Student: How does an antibody grip a site where greasy helical side chains lie among long, charged lysines and arginines?

Tutor: It has to cover the hydrocarbon while leaving polar groups with partners or water. That is the problem on this target, a family 2 glycosyl transferase from Alphaproteobacteria. All structures and outcomes here are computed, with nothing measured at the bench.

Student: These are the sequences.

Target: MVHADFAVSLGSMMHSLGEMPMSIVVGKSSIVADARNLGLEYAQKYGAEYVLFIDSDMTFPKDALLKLLVRQVDIIGATYSRRTAPFHFLGDILPEQPADAPKGLLEMSRIPTGFLLIKATVFDKLRKPYFRFRVDEEAGVNIGEDFDFSDRVRAAGFRIWCDPYLSKELGHIGEQSFKL

Starting antibody Fv: VH: EVQLVESGPALVKPTQTLTLTCSFSGFSLSTSGVGVSWIRQPPGKALEWLALIIALFTLNYITYSSSLKTRLTISKDTSKSQVVLTMTNMDPVDTATYYCARILNTRYTNDPYIDLWGRGTLVTVSS VL: QPVLTQPPSASGTPGQRVTISCSGSSSDFDNYYVSWYQQVPGTAPKLLIYGDSKRPSGVPDRFSGSKSATSASLAISGLQSEDEADYYCAAFDVAVDWTSVFGGGTKLTVL

Predicted starting complex, target first:
């Protein structure tokens, strides 16, 4: 189900971009990793320079894509936070931030794919499947497809950036309680 | 040589719309990280930033002064090497010298700054 | 949007070192790069310092900039009569929306 607030966010952003060449792909699979891999195969066939992953339960300002693009880095996203204080990003912030970080960005060791912009040439350095679920038996945890992807791009030498100010403008649409 | 020259009316009546043109040479607004900003200065007063348009591949990143954004529109015409500022509902307090200026930004630091100013054009808002 | 506060005036005698301050009002000031501009009366402003402390080609090395978490400074050593001008600090809020602000300006008088 596509939430109306997500559709308004997407429509407003697309309208603000004018005649920018873009294609929208909807992943139709019950397995999230497969949906992302199918969408990515289409983007590669289309010849996209950048791929923006957006979860359909997100809201975002109309200028969100431009705010990420203007930073001119290979991998950059925004993530949603818990609604309770203190503010808490979803994902893993690199514990010691580098001195060469662009102003206002945080380097991440792992980032969710809810609003994630990736330069297409990043995928040239990875092996398929690009998104896959992983079990880490030594640590005793399951690693989702987005965090597995983060681990592999960093192992390939890429850095992952998060825009914390844009992240505060993102919304995560919760399910309404059904009358039981 | 890199130059920017402002042009537009010297006199505007209250409530009218001001249109200013920045004609530039020696650089292109199709180069990512290069931009144009408009700044004004009322006689005897401080500089006030108005707007920015910065090139981003085939797009532009545009931002406005928060206090004036409902009155301002900035656009570019790359075929004419021009940037245009439109300001609606002019008032005598908007009397100022208006400058266009080049913005440079490096992709690694995101350190925008004004490296070159036009000579400015005085716009007087009076009956 | 940050507010940049400068003293309205400063003065010195030839040969002295003069410092002009630019105070930011918020804890986010450390997220800004500051630039400095010189305006001789009747002329357009001219870039002196960008990136807090970087000097463009053609600006004498007696002009220097520095920045802390809450303020920035322009220092002019070996003060000369032609340094009499208005000086403005400015910052772009690249972390949020790339809006910019100027300080109120400092009129420097060379006695």
């Amino acid at each position: 189900m596509v939430h109306a607030d997500f559709a308004v966010s997407l429509g407003s952003m697309m309208h603000s971009l004018g005649e920018m060449p873009m294609s929208i792909v909807v992943g139709k699979s019950s397995i999230v990793a497969d949906a992302r891999n199918l969408g990515l195969e289409y983007a590669q066939k289309y010849g996209a320079e950048y791929v923006l992953f957006i979860d359909s339960d997100m809201t975002f300002p109309k200028d969100a894509l431009l705010k990420l693009l203007v930073r001119q880095v290979d991998i950059i996203g925004a993530t949603y936070s818990r609604r309770t204080a203190p503010f808490h990003f979803l994902g893993d912030i690199l514990p010691e931030q580098p001195a060469d970080a662009p102003k206002g960005l945080l380097e991440m060791s792992r980032i969710p794919t809810g609003f994630l912009l990736i330069k297409a040439t990043v995928f040239d350095k990875l092996r398929k499947p690009y998104f896959r679920f992983r079990v880490d038996e030594e640590a005793g945890v399951n690693i989702g497809e987005d965090f597995d992807f983060s681990d592999r791009v960093r192992a390939a030498g890429f850095r992952i950036w998060c825009d914390p100010y844009l992240s505060k403008e993102l919304g995560h649409i919760g399910e309404q309680s059904f009358k039981l | 040589e890199v130059q920017l020259v402002e042009s537009g009316p010297a006199l505007v009546k209250p409530t009218q719309t001001l249109t200013l043109t920045c004609s530039f040479s020696g650089f292109s607004l199709s180069t990512s990280g290069v931009g144009v900003s408009w700044i004004r200065q009322p006689p005897g007063k401080a500089l006030e930033w108005l707007a920015l348009i910065i090139a981003l591949f085939t797009l532009n990143y545009i931002t406005y002064s928060s206090s004036l954004k409902t009155r301002l529109t900035i656009s570019k015409d790359t075929s004419k090497s021009q940037v245009v500022l439109t300001m609606t509902n002019m008032d005598p307090v908007d009397t100022a010298t208006y400058y266009c200026a080049r913005i440079l930004n490096t992709r690694y630091t995101n350190d925008p700054y004004i490296d070159l100013w036009g000579r400015g054009t005085l716009v007087t808002v009076s009956s | 949007q940050p507010v940049l506060t400068q003293p309205p005036s400063a003065s010195g005698t030839p040969g002295q070192r003069v410092t002009i301050s630019c105070s930011g009002s918020s804890s986010d000031f450390d997220n800004y790069y500051v630039s400095w501009y010189q305006q001789v009366p009747g002329t357009a402003p001219k870039l002196l310092i960008y990136g807090d402390s970087k000097r463009p080609s053609g600006v004498p090395d007696r002009f220097s900039g520095s920045k802390s978490a809450t303020s920035a400074s322009l220092a002019i050593s070996g003060l000369q009569s032609e340094d009499e001008a208005d000086y403005y600090c400015a910052a772009f809020d690249v972390a949020v929306d790339w809006t910019s602000v100027f300080g109120g300006g400092t009129k420097l008088t060379v006695l």

Where do they meet?

Tutor: Numbering runs sequentially along each chain; H: and L: mark the heavy and light chains, and target residues have no prefix. H:Leu56, H:Leu59 and H:Tyr61 cover a patch including Met20, Leu66, Leu69 and Val70. H:Asn110 hydrogen-bonds to Arg71, while the light chain meets Val70, Arg71, Lys103 and Tyr165. Each variant is compared with the parent sequence, the best design so far.

Student: What happens with L:p.Asp28Glu/L:p.Tyr33Thr/L:p.Ala95Ile?

Tutor: L:Asp28 grazes Tyr165, L:Tyr33 lies against Lys103, and L:Ala95 rests on Tyr165. The modelled interface deteriorates sharply, and no reliable pose emerges. Isoleucine may crowd Tyr165, or threonine may leave Lys103 uncovered, but these effects cannot be separated.

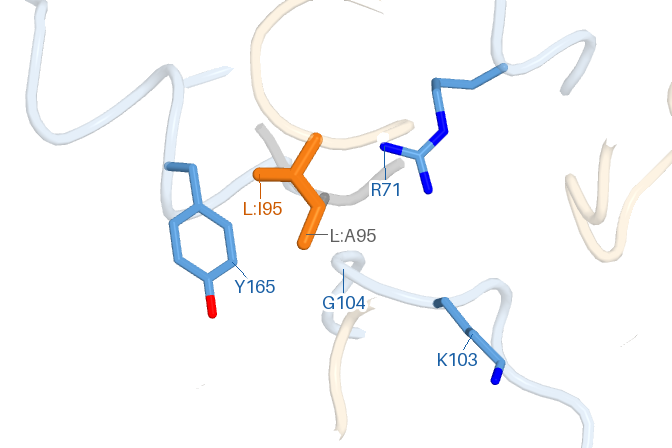
L:p.Ala95Ile is shown with the old side chain gray, the new one orange, and target residues Arg71, Lys103, Gly104 and Tyr165 blue. Here and below, any dashes link polar atoms that lie close in one sampled model; the text follows the consensus of the predictions, so the two can differ.

Student: And H:p.Ser32Thr/H:p.Arg107Ala/L:p.Tyr32Arg?

Tutor: H:Ser32 brushes Gln72, H:Arg107 skims Arg71 and Gln72, and L:Tyr32 has no consistent partner. Here the modelled interface deteriorates. H:Ala107 settles against Gln72, but H:Thr32 only brushes it, L:Arg32 just reaches Lys103, and H:Asn110 loses its hydrogen bond to Arg71. Positive charge near Lys103 may be costly.

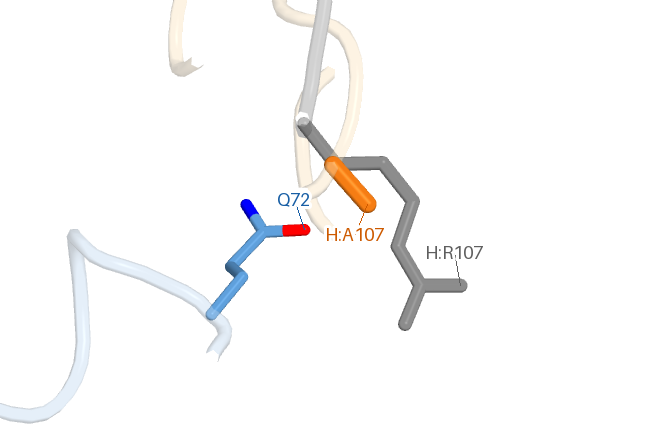
H:p.Arg107Ala is shown beside target Gln72.

Student: What about H:p.Ser32Thr/H:p.Thr58Ser/H:p.Arg107Ala?

Tutor: H:Ser32 and H:Arg107 start with those same glancing contacts, and H:Thr58 has no lasting one. The modelled interface improves, making this the parent sequence. The pose shifts: H:Ala107 meets Gln72, H:Phe57 meets Leu69 and Gln72, and H:Leu56 trades Leu69 for Leu66. H:Thr32 and H:Ser58 touch only lightly, while H:Tyr61 leaves Val70 and H:Asn110 loses its Arg71 bond. Removing a bulky cation near Arg71 plausibly helps, though the credit belongs to the swaps together.

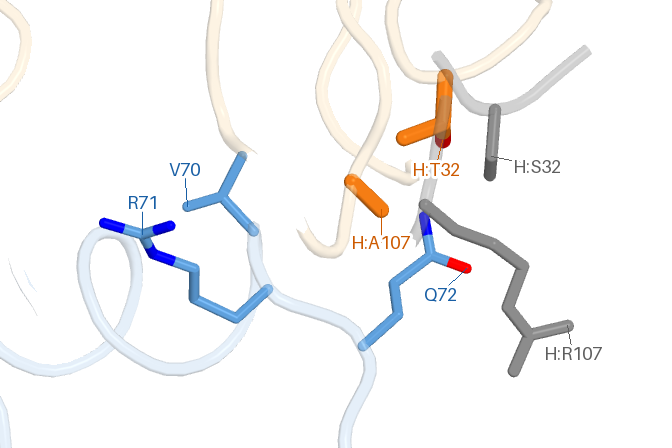
H:p.Arg107Ala/H:p.Ser32Thr appears with target Val70, Arg71 and Gln72.

Student: How does H:p.Leu56Ile/H:p.Asn105Leu/L:p.Tyr32Arg fare?

Tutor: H:Leu56 now covers Leu66 and Val70, H:Asn105 lacks a stable contact, and the L:Tyr32 backbone hydrogen-bonds to Lys103. With these swaps, the modelled interface deteriorates. In a shifted pose, H:Ile56 covers Leu69 and Val70, H:Leu105 grazes Gln72, and L:Arg32 keeps the backbone bond. H:Phe57 and H:Ala107 leave Gln72, and H:Tyr108 loses its backbone bond to Arg71, which may outweigh gains elsewhere.

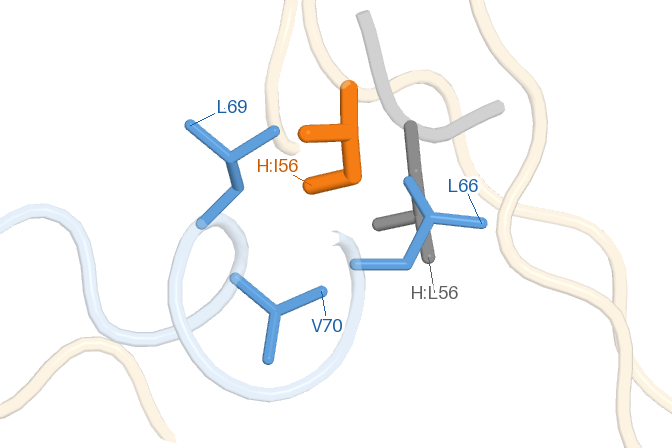
H:p.Leu56Ile is drawn with target Leu66, Leu69 and Val70.

Student: What does L:p.Tyr32Arg do alone?

Tutor: The tyrosine's backbone bonds to Lys103. Replacing it makes the modelled interface deteriorate severely, leaving no dependable pose. Repulsion is a reasonable guess, since L:Lys67 already puts positive charge near Lys103, but losing the ring could also unsettle the loop.

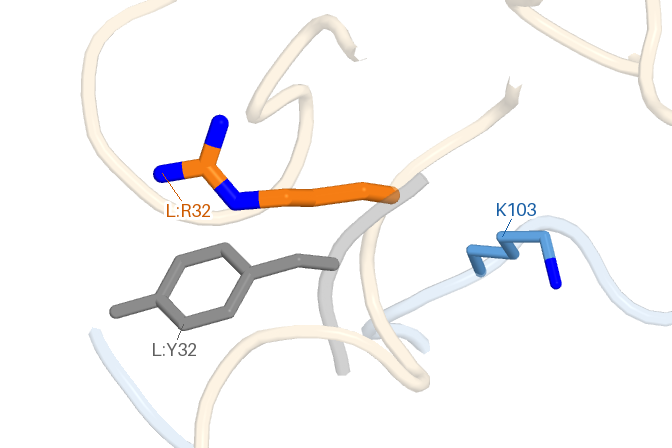
L:p.Tyr32Arg appears beside target Lys103.

Student: And H:p.Ile54Leu?

Tutor: H:Ile54 has no persistent contact with the target. The modelled interface improves, and the swap joins the parent sequence. H:Leu54 merely brushes Val70, but H:Thr32 now presses on Gln72, H:Leu56 moves from Leu66 to Leu69, and H:Phe57 exchanges Gln72 for Tyr50, while H:Leu59 releases Leu17. Moving the side chain's branch away from the backbone may let the loop seat its neighbours better.

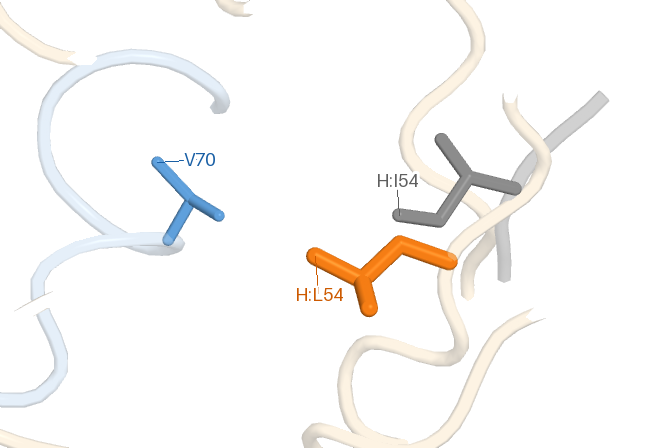
H:p.Ile54Leu is shown with target Val70.

Student: What comes of H:p.Thr32His/H:p.Leu56Tyr/H:p.Phe57Ile?

Tutor: H:Thr32 rests on Gln72, H:Leu56 on Leu69 and Val70, and H:Phe57 on Tyr50 and Leu69. The modelled interface deteriorates greatly, and the antibody cannot be placed with confidence. Tyrosine may be too large for the leucine's space, and isoleucine may lack the ring's reach, but neither is tested alone.

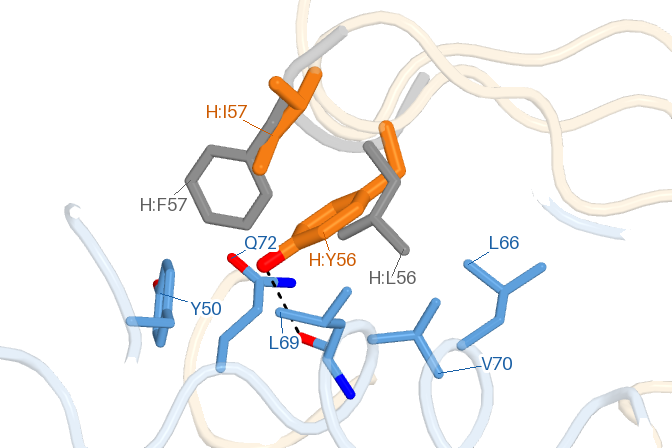
H:p.Leu56Tyr/H:p.Phe57Ile appears among target Tyr50, Leu66, Leu69, Val70 and Gln72.

Student: What about H:p.Asn105Leu by itself?

Tutor: H:Asn105 now lightly touches Gln72. In this variant the modelled interface deteriorates. Leucine touches just as lightly, while H:Thr32 and H:Ala107 lose their packing on Gln72. H:Asn110 gains a bond to the Arg71 backbone, but H:Tyr108 loses its own. The asparagine may help shape this loop.

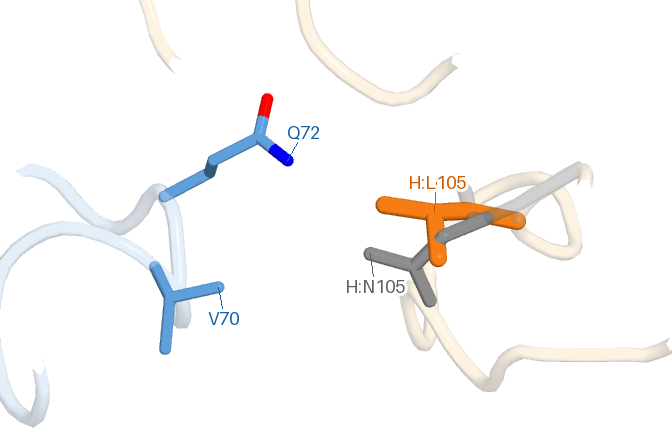
H:p.Asn105Leu is drawn beside target Val70 and Gln72.

Student: And H:p.Ser58Gly/H:p.Leu59Pro/H:p.Asn110Phe?

Tutor: H:Ser58 skims Pro21, H:Leu59 lies against Met20, and H:Asn110, in this parent sequence, both leans on Arg71 and hydrogen-bonds to it. The modelled interface deteriorates badly, with no trustworthy pose. Glycine and proline could distort their loop, and phenylalanine's side chain cannot replace the hydrogen bond; any of these might be responsible.

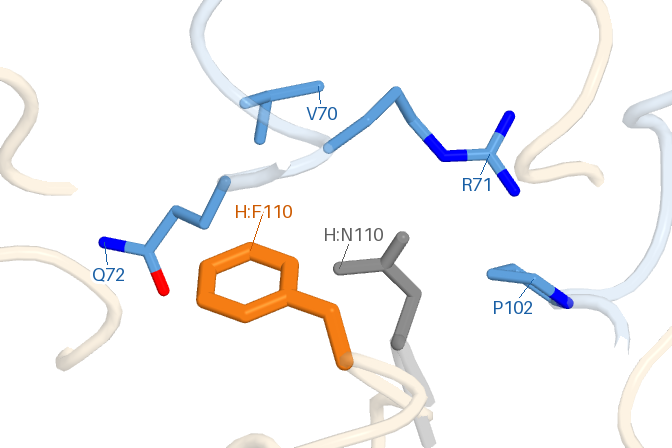
H:p.Asn110Phe is shown with target Val70, Arg71, Gln72 and Pro102.

Student: How about H:p.Thr32Asn/H:p.Tyr61Leu/H:p.Asn105Ile?

Tutor: H:Thr32 sits against Gln72, H:Asn105 grazes it, and H:Tyr61 covers Leu66 and Val70. A large deterioration of the modelled interface follows. H:Asn32 and H:Leu61 hardly reach those partners, H:Ile105 has none, and H:Tyr108 loses Pro102 and its Arg71 backbone bond. New contacts with Leu17, Lys103 and Tyr165 apparently cannot offset the thinner packing and lost bond.

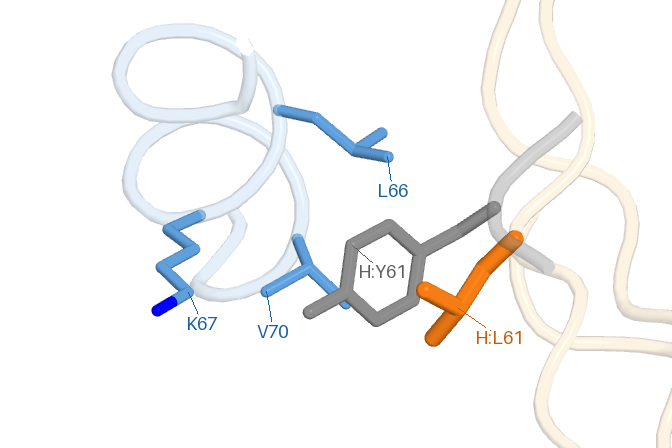
H:p.Tyr61Leu appears with target Leu66, Lys67 and Val70.

Student: What does H:p.Asn110Gln do?

Tutor: H:Asn110 lies along Arg71 and hydrogen-bonds to it. With the longer amide, the modelled interface deteriorates. Glutamine still lies there and bonds to the Arg71 backbone, but H:Tyr108 loses its bond to that backbone and its packing against Val73 and Trp161. The extra methylene may displace the tyrosine.

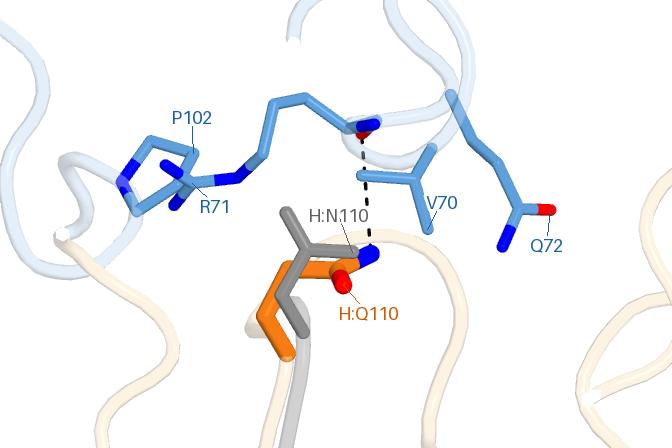
H:p.Asn110Gln is drawn with target Val70, Arg71, Gln72 and Pro102.

Student: And H:p.Asn105Arg?

Tutor: H:Asn105 has only its faint contact with Gln72. The modelled interface deteriorates here too. Arginine bonds to the Val70 backbone and H:Asn110 to that of Arg71, yet H:Ala107 leaves Gln72, and H:Tyr108 loses Val73 and its Arg71 bond. Every variant replacing H:Asn105 loses that bond, suggesting that the small amide supports the loop's geometry.

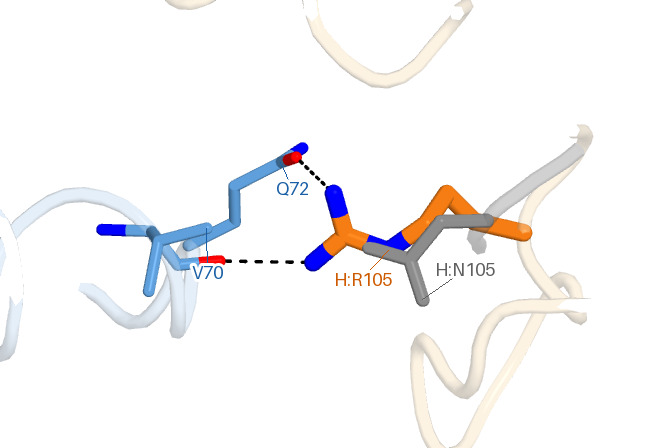
H:p.Asn105Arg appears beside target Val70 and Gln72.

Student: What happens with L:p.Val94Pro?

Tutor: L:Val94 hydrogen-bonds to Arg71 through its backbone. The modelled interface deteriorates steeply, and no credible pose remains. Proline lacks an amide hydrogen and restricts the backbone, so it may disrupt the bond or the loop presenting it.

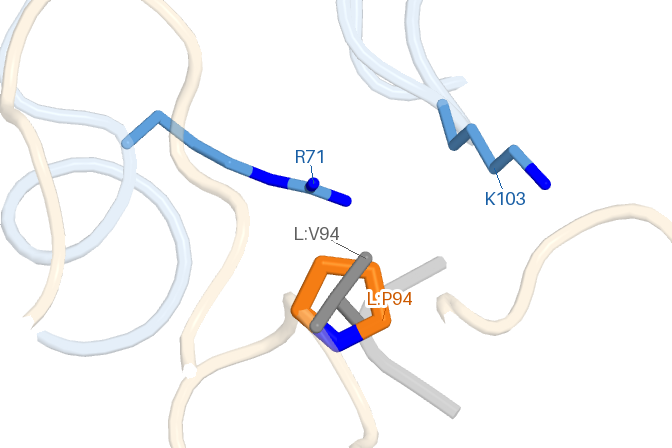
L:p.Val94Pro is shown with target Arg71 and Lys103.

Student: And H:p.Ser58His?

Tutor: H:Ser58 just reaches Pro21. The modelled interface is essentially unchanged, so the parent sequence keeps serine. Histidine only brushes Glu49, which suggests an edge position with room to spare.

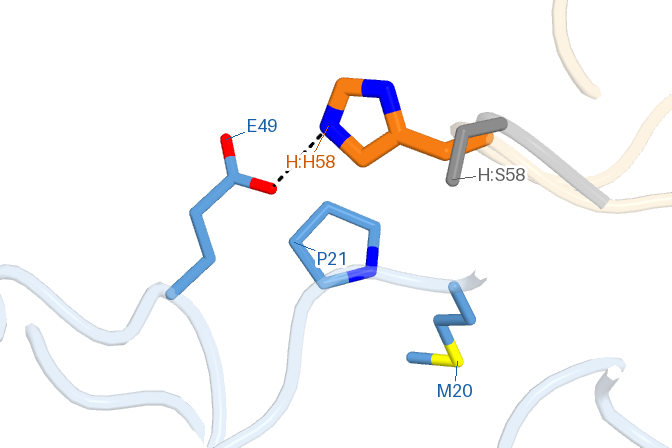
H:p.Ser58His is drawn with target Met20, Pro21 and Glu49.

Student: Which design comes out best overall?

Tutor: The one carrying H:p.Ser32Thr/H:p.Ile54Leu/H:p.Thr58Ser/H:p.Arg107Ala, with the light chain unchanged. Its modelled interface improves greatly over the start, though it is predicted with only moderate confidence.

Final sequence: VH: EVQLVESGPALVKPTQTLTLTCSFSGFSLSTTGVGVSWIRQPPGKALEWLALILALFSLNYITYSSSLKTRLTISKDTSKSQVVLTMTNMDPVDTATYYCARILNTAYTNDPYIDLWGRGTLVTVSS VL: QPVLTQPPSASGTPGQRVTISCSGSSSDFDNYYVSWYQQVPGTAPKLLIYGDSKRPSGVPDRFSGSKSATSASLAISGLQSEDEADYYCAAFDVAVDWTSVFGGGTKLTVL

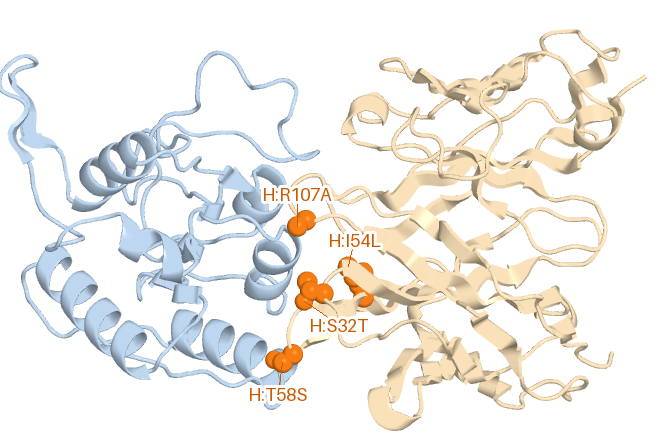
The whole complex shows the target in pale blue and the binder in pale orange, with side chains that differ from the start as orange spheres.

Student: So what does this target want from a binder?

Tutor: The predictions favor leucines and aromatic rings over the hydrophobic patch: H:Leu56, H:Phe57, H:Leu59, H:Tyr61 and L:Trp98 together cover Met20, Tyr50, Leu66, Leu69 and Val70, with H:Leu54 apparently in support. Beside Gln72 they favor compact H:Thr32 and H:Ala107. Short amides at H:Asn105 and H:Asn110 seem to keep H:Tyr108 bonded to Arg159 and the Arg71 backbone, nestled against Val73, Pro102 and Trp161.

On the light chain, they favor keeping the backbone bonds from L:Val94 to Arg71 and L:Asp30 to Lys103, the L:Tyr33 ring against Lys103, and polar L:Asn31 with small, nonpolar L:Ala95 and L:Val96 around Tyr165. They disfavor arginine replacing L:Tyr32 near Lys103, proline replacing L:Val94, and swaps that gain a hydrogen bond at the expense of H:Tyr108.